Editing a minibinder against the UPF0250 protein DZK25_07950

The target was the UPF0250 protein DZK25_07950 from Wenzhouxiangellaceae.

Target sequence: MAEEQHSPLEFPCRWPVKAMVTAGEDSLREVLGVIARHAELPEDRDVRIRPSRHGRYESITVVVEAQSRRHLEIIYTEMRALDVVKMTL

Starting binder sequence: MSLIERMRRLLRKVRRKEGDGKENSLEIARLAKEHLRERGGEDSAEEREALFFLIDALAEEIDASYDDIAEDQKRRVVENFEDIINALEQ

Modelled complex:
Amino acid sequence: MAEEQHSPLEFPCRWPVKAMVTAGEDSLREVLGVIARHAELPEDRDVRIRPSRHGRYESITVVVEAQSRRHLEIIYTEMRALDVVKMTL
Amino acid sequence: MSLIERMRRLLRKVRRKEGDGKENSLEIARLAKEHLRERGGEDSAEEREALFFLIDALAEEIDASYDDIAEDQKRRVVENFEDIINALEQ
Repeated sequence: MAEEQHSPLEFPCRWPVKAMVTAGEDSLREVLGVIARHAELPEDRDVRIRPSRHGRYESITVVVEAQSRRHLEIIYTEMRALDVVKMTL
Repeated sequence: MSLIERMRRLLRKVRRKEGDGKENSLEIARLAKEHLRERGGEDSAEEREALFFLIDALAEEIDASYDDIAEDQKRRVVENFEDIINALEQ
């Protein structure tokens, strides 16, 4: 992988988009709304939610079919614009 | 050197792929939490809780998956720590 770093990701590929958000049903809805504008809605098994230790926040992972680096950049840009999203990975 | 300066030095190592990226990233998280605790009442309770959450969430993802994530995701780790350090410095 380090030597092969110069081989970029091959698209299309499955990509786990992660967002750290304020906890709540509205947050998941908003995150999935961004995904739905740019990709097919994921199946339930492709969405994972992990609450923070203190419960006020949660990590949401959505596996998407990424078509290109630009596709991912658009998704991440819109994701970061959501008020409920504090950090993306 | 200050905690901020130590964190920035470690972040440069992570960005340049010098040393153990996972260990260095986790050390940044540890130092960030130490610095946040030292600031005391300079931040609102909400701001402090948000920063603790982000540092913890990032550390948990690094501990669980750093060696398995793509280079684009490792770059995001660096960007996220840069944002955290900047927020702590303010």

Nothing was tested at the bench, so all structures and effects on binding described here are computed predictions.

Round 1 tried E61R, which underperformed the starting design in silico by a wide margin. Binder Glu61, on helix 3, had formed a salt bridge with target Lys18 and rested against target Leu89. The arginine variant could not be placed on the target reliably, so its contacts are unknown, but repulsion from the lysine is a likely cause.

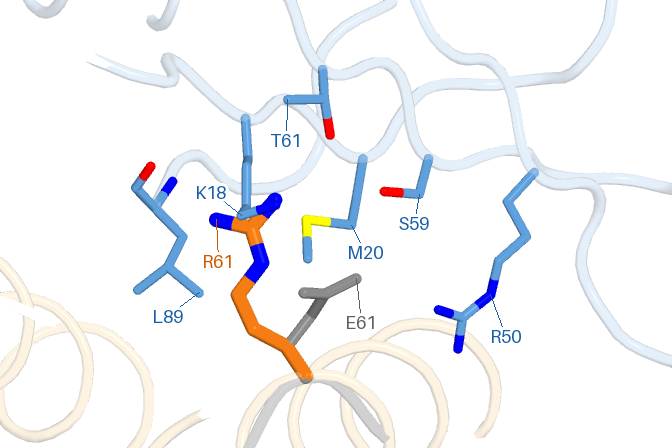
E61R overlaid on the earlier pose, with the old side chain gray, the new one orange, and target residues including Lys18 and Leu89 blue. Throughout, dashed lines are the polar contacts of just the one model drawn; the text follows the consensus of the predictions, so the two can differ.

Round 2 paired K17R/E61D and came out behind in the prediction. Binder position 17, in a loop, had no lasting target contact with either residue. Binder Asp61 kept the salt bridge to target Lys18 but no longer touched Leu89. The shorter acid may have lacked reach, although its effect was not isolated.

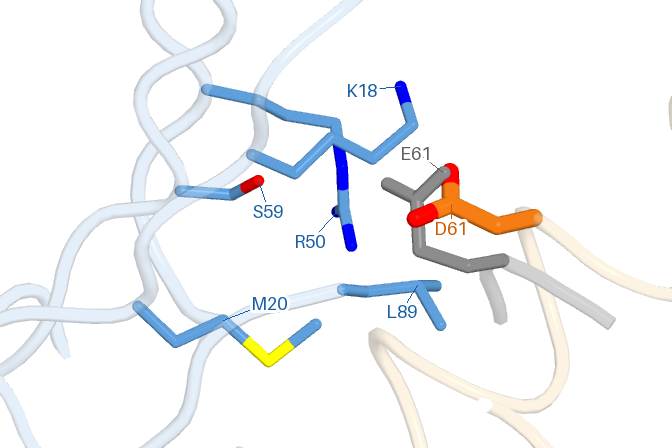
E61D beside target Lys18, Arg50 and Leu89.

In round 3, L58I far outperformed the starting design in silico and was carried forward. Both side chains lay against target Met87 from helix 3. Elsewhere, binder Glu46 gained contacts with target Arg56 and Tyr57, and binder Glu49 hydrogen-bonded to target Ser52, while binder Glu61 lost some packing. Isoleucine branches closer to the backbone, which may have changed how the helix sat.

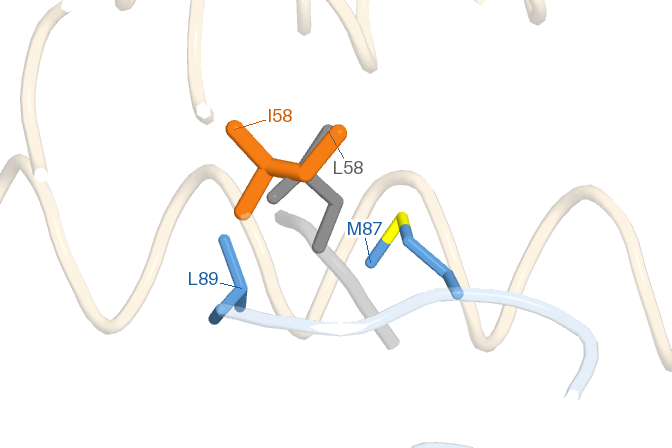
L58I with target Met87 and Leu89.

Round 4 introduced A50G/E60K, both on helix 3, and came out far behind the best design so far in the prediction. Binder Ala50 had leaned on target Tyr57, which glycine only grazed, and binder Lys60 gave up the glutamate's salt bridge to target Arg50. Glycine also tends to destabilize helices, so either edit could have been responsible.

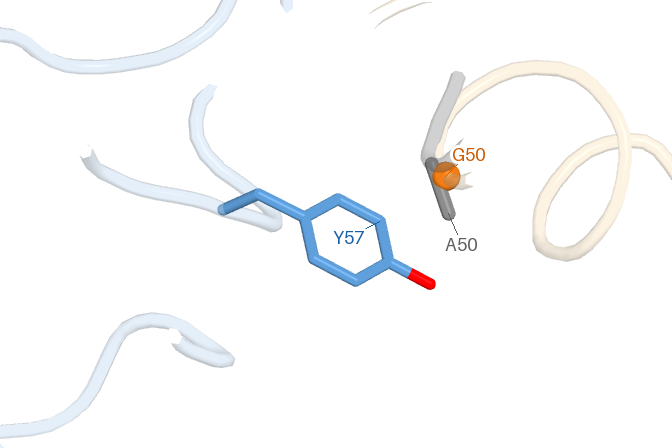
A50G next to target Tyr57.

With E49M/A50E, round 5 came out ahead in the prediction, and both edits were kept. Binder Glu49 had made hydrogen bonds along the target's Ser52 to Arg56 loop and a salt bridge with Arg56; methionine merely brushed that arginine. Binder position 50 traded packing against target Tyr57 for a backbone hydrogen bond to it. The pose shifted, moving binder Phe53 from target Met20 onto His54 and Arg56, and bringing binder Leu54 against target Tyr57. The new arrangement may have outweighed the lost polar contacts, but neither edit alone can be credited.

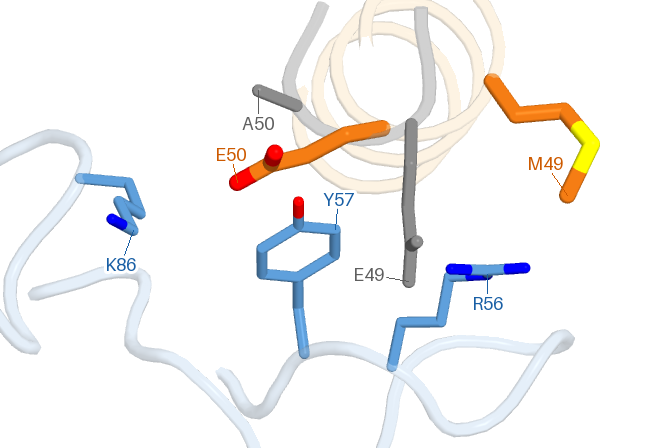
E49M/A50E near target Arg56, Tyr57 and Lys86, with the old binder overlaid on the new pose.

Round 6 tested L54I, which underperformed heavily in silico. Like leucine, isoleucine at this helix 3 site touched target Tyr57 and Lys86, and the only contact lost was between binder Glu61 and target Met20. The contacts do not explain so large a drop.

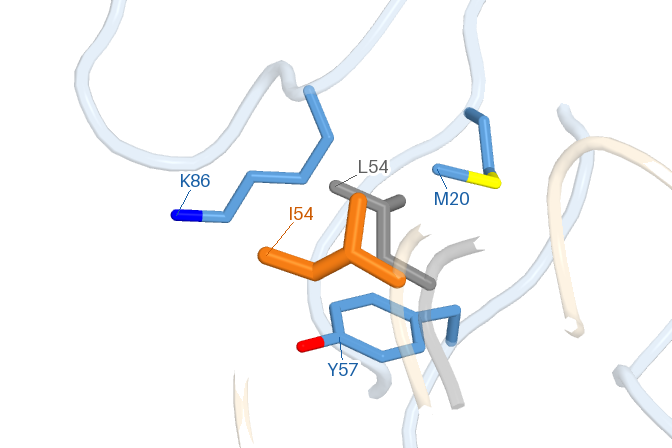
L54I among target Met20, Tyr57 and Lys86.

L54R followed in round 7 and finished far behind in the prediction. Arginine lost leucine's contact with target Tyr57 and scarcely reached Lys86, whose positive charge may have repelled it. Together with the isoleucine result, this suggested that the site needed leucine's shape as well as its nonpolar character.

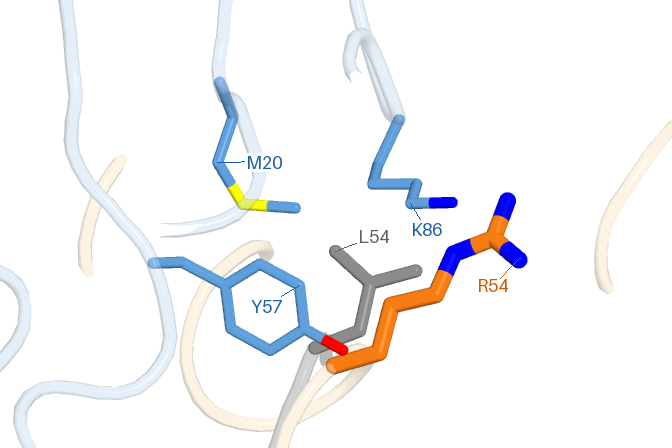
L54R among target Met20, Tyr57 and Lys86.

Round 8 made the edit F53Y, which drew level in silico and was not kept. On helix 3, either ring lay against target His54 and Arg56, and the added hydroxyl found no new partner.

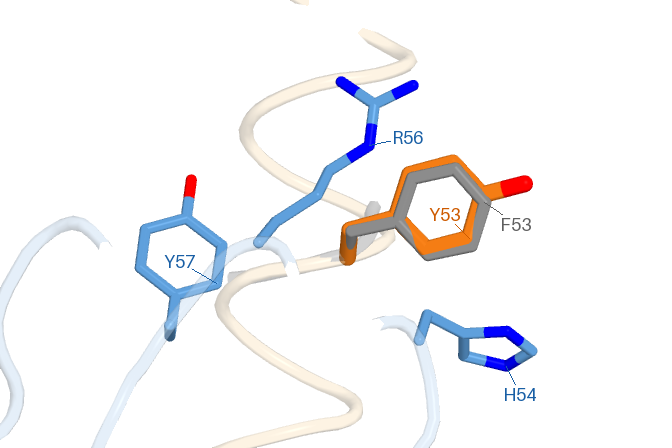
F53Y beside target His54, Arg56 and Tyr57.

In round 9, I58F outperformed the best design so far in silico and took its place. Where isoleucine had touched only target Met87, the ring spanned Met20, Met87 and Leu89. Binder Leu54 and Ile84 also gained contact with target Met87, and binder Val77 with target Leu89, although binder Ala57 and Glu61 left target Met20. The larger side chain probably covered this hydrophobic patch more fully.

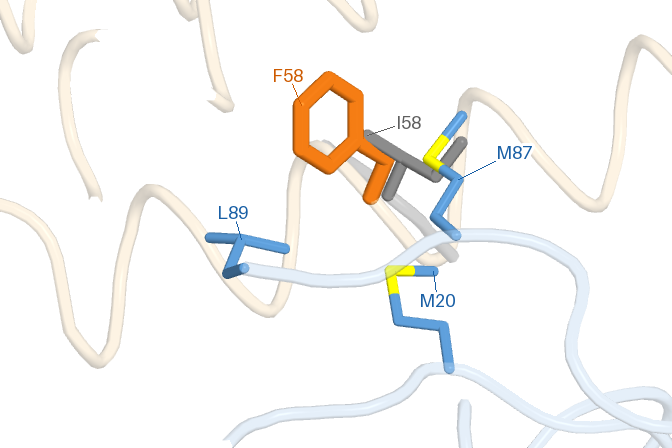
I58F with target Met20, Met87 and Leu89.

Round 10 combined S65Y/Q73E and fell far behind in the prediction. On helix 3, binder Ser65 had hydrogen-bonded to target Lys18, whereas tyrosine lay against target Arg50. On helix 4, binder Gln73 had touched target Trp15 and Leu89 and hydrogen-bonded to the backbone of Pro16 and Leu89; glutamate kept only the Trp15 contact. A carboxylate cannot donate hydrogen bonds as an amide does, which may account for part of the loss.

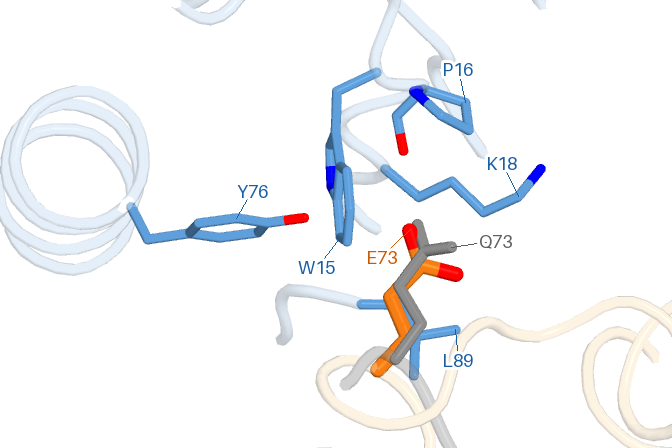
Q73E near target Trp15, Pro16 and Leu89.

F53L, in round 11, made no appreciable difference in silico and was set aside. Leucine met target His54 and Arg56 just as phenylalanine had, suggesting that this contact did not require an aromatic ring.

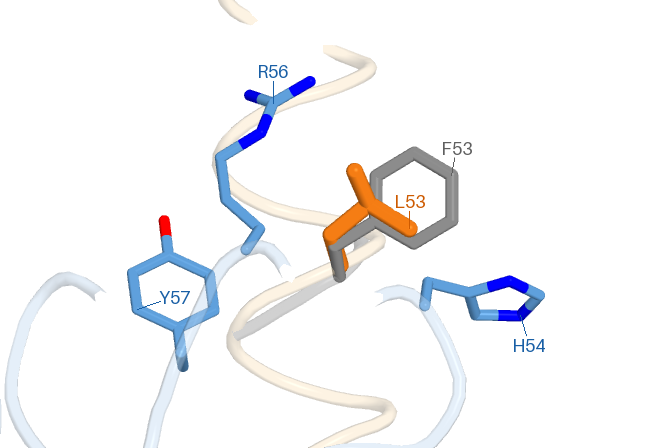
F53L beside target His54, Arg56 and Tyr57.

Round 12 returned to F53Y, now in the binder carrying Phe58, and the prediction was again about even. Tyrosine preserved the contacts with target His54 and Arg56 and added none, so the binder retained Phe53.

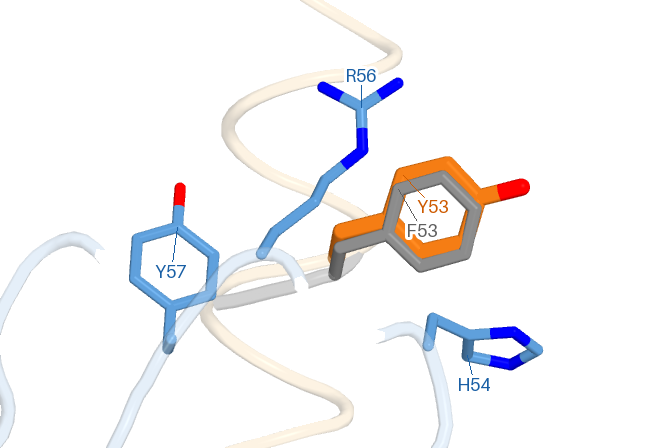
F53Y with target His54, Arg56 and Tyr57.

Round 13 tried Q73N, which underperformed in silico. Asparagine still touched target Trp15 and bonded to the Leu89 backbone, and it added a hydrogen bond to target Tyr76. However, it lost the bond to target Pro16 and the packing against Leu89. Since the amide was conserved, this single edit pointed to the value of glutamine's length.

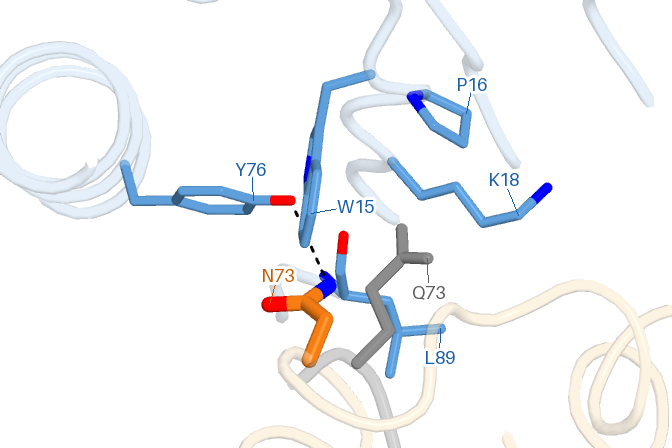
Q73N near target Trp15, Pro16, Tyr76 and Leu89.

The edits in round 14 were F53K/D72Q, which roughly tied with the best design so far in the prediction and were not adopted. Binder Lys53 stayed against target His54 and Arg56 and also reached Tyr57. On helix 4, binder Gln72 kept the aspartate's contact with target Trp15 but lost its salt bridge to Arg69. That bridge may have mattered little, or the edits may have offset each other.

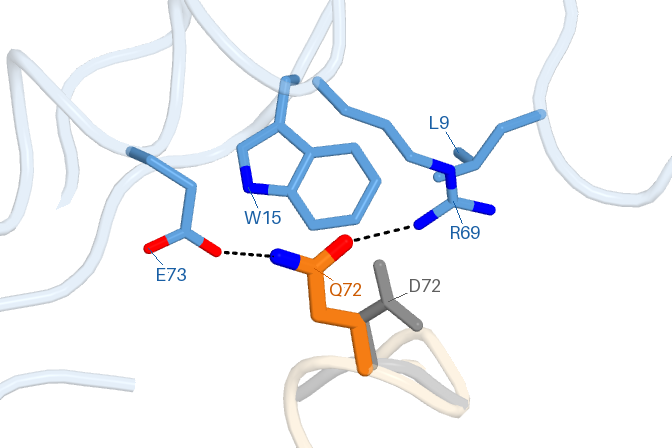
D72Q near target Trp15 and Arg69.

Round 15 brought E60D/Q73S and came out behind in the prediction. Binder Glu60 had rested on target Ser52 and Arg53, bonding to the latter's backbone; aspartate still touched Arg53 but exchanged the other contacts for a salt bridge with target Arg50. Binder Ser73 lost glutamine's backbone hydrogen bonds and only skimmed target Trp15, Tyr76 and Leu89. That fitted the apparent need for reach at position 73, though either shortening could have contributed.

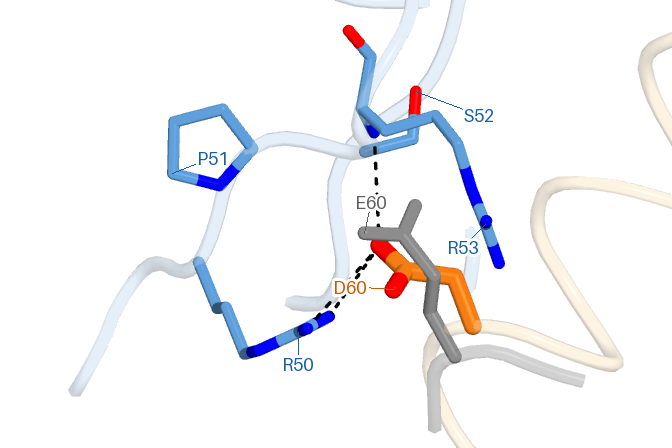
E60D beside target Arg50, Ser52 and Arg53.

In round 16, I84V left the prediction essentially unchanged, and isoleucine stayed. Binder Ile84 on helix 4 had sat against target Met87, which the smaller valine hardly reached, so this contact seemed to contribute little.

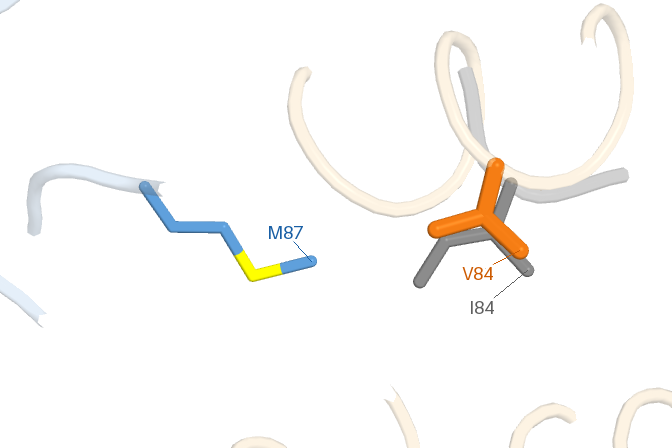
I84V next to target Met87.

Round 17 tested R76I, which underperformed in silico. Binder Arg76 on helix 4 had lain against target Tyr76 and Leu89, close to the like charge of target Arg80. Isoleucine kept both packing partners and removed the apparent repulsion, so the contacts leave this result unexplained.

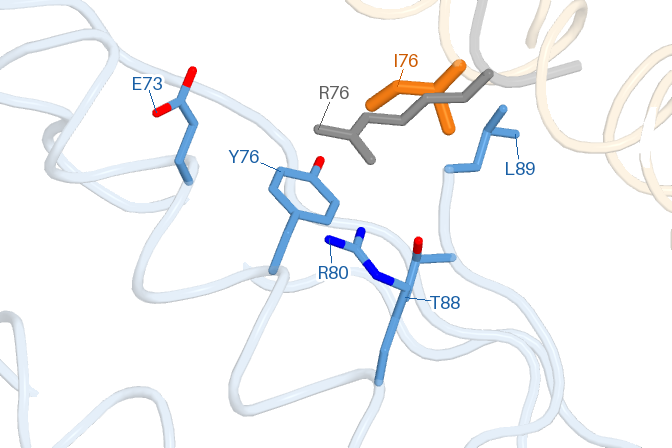
R76I with target Tyr76, Arg80 and Leu89.

The best design overall came from round 9 and carried E49M/A50E/L58F, with position 58 having passed through isoleucine. It far outperformed the starting design in silico, and its interface was predicted with confidence.

Final binder sequence: MSLIERMRRLLRKVRRKEGDGKENSLEIARLAKEHLRERGGEDSAEERMELFFLIDAFAEEIDASYDDIAEDQKRRVVENFEDIINALEQ

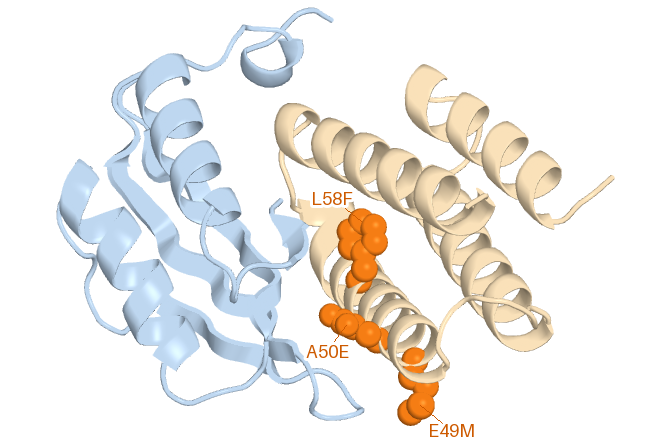
The final complex, with the target pale blue, the binder pale orange, and the side chains changed by E49M/A50E/L58F as orange spheres.

Against this target, the predictions favored a binder whose helices 3 and 4 covered the hydrophobic patch of target Met20, Met87 and Leu89. Phenylalanine did best among the residues tried at binder position 58, and leucine at position 54, where it met target Tyr57, Lys86 and Met87. Binder Met49 and Glu50 were favored as a pair, along with a shifted pose.

Around that patch, the predictions favored polar side chains with enough reach: glutamate at binder position 61 for target Lys18 and Arg50, and glutamine at binder position 73 for the target backbone at Pro16 and Leu89. Arginine was preferred to isoleucine at binder position 76. Binder Glu60 and Ser65 also looked worth keeping, though they were changed only alongside other residues, while positions 53 and 84 tolerated the alternatives tried. The predictions argued against a positive charge at binder position 54 or 61, isoleucine at 54 and a shorter side chain at 73, and, less certainly, against glycine at 50, lysine at 60 and an acid at 73.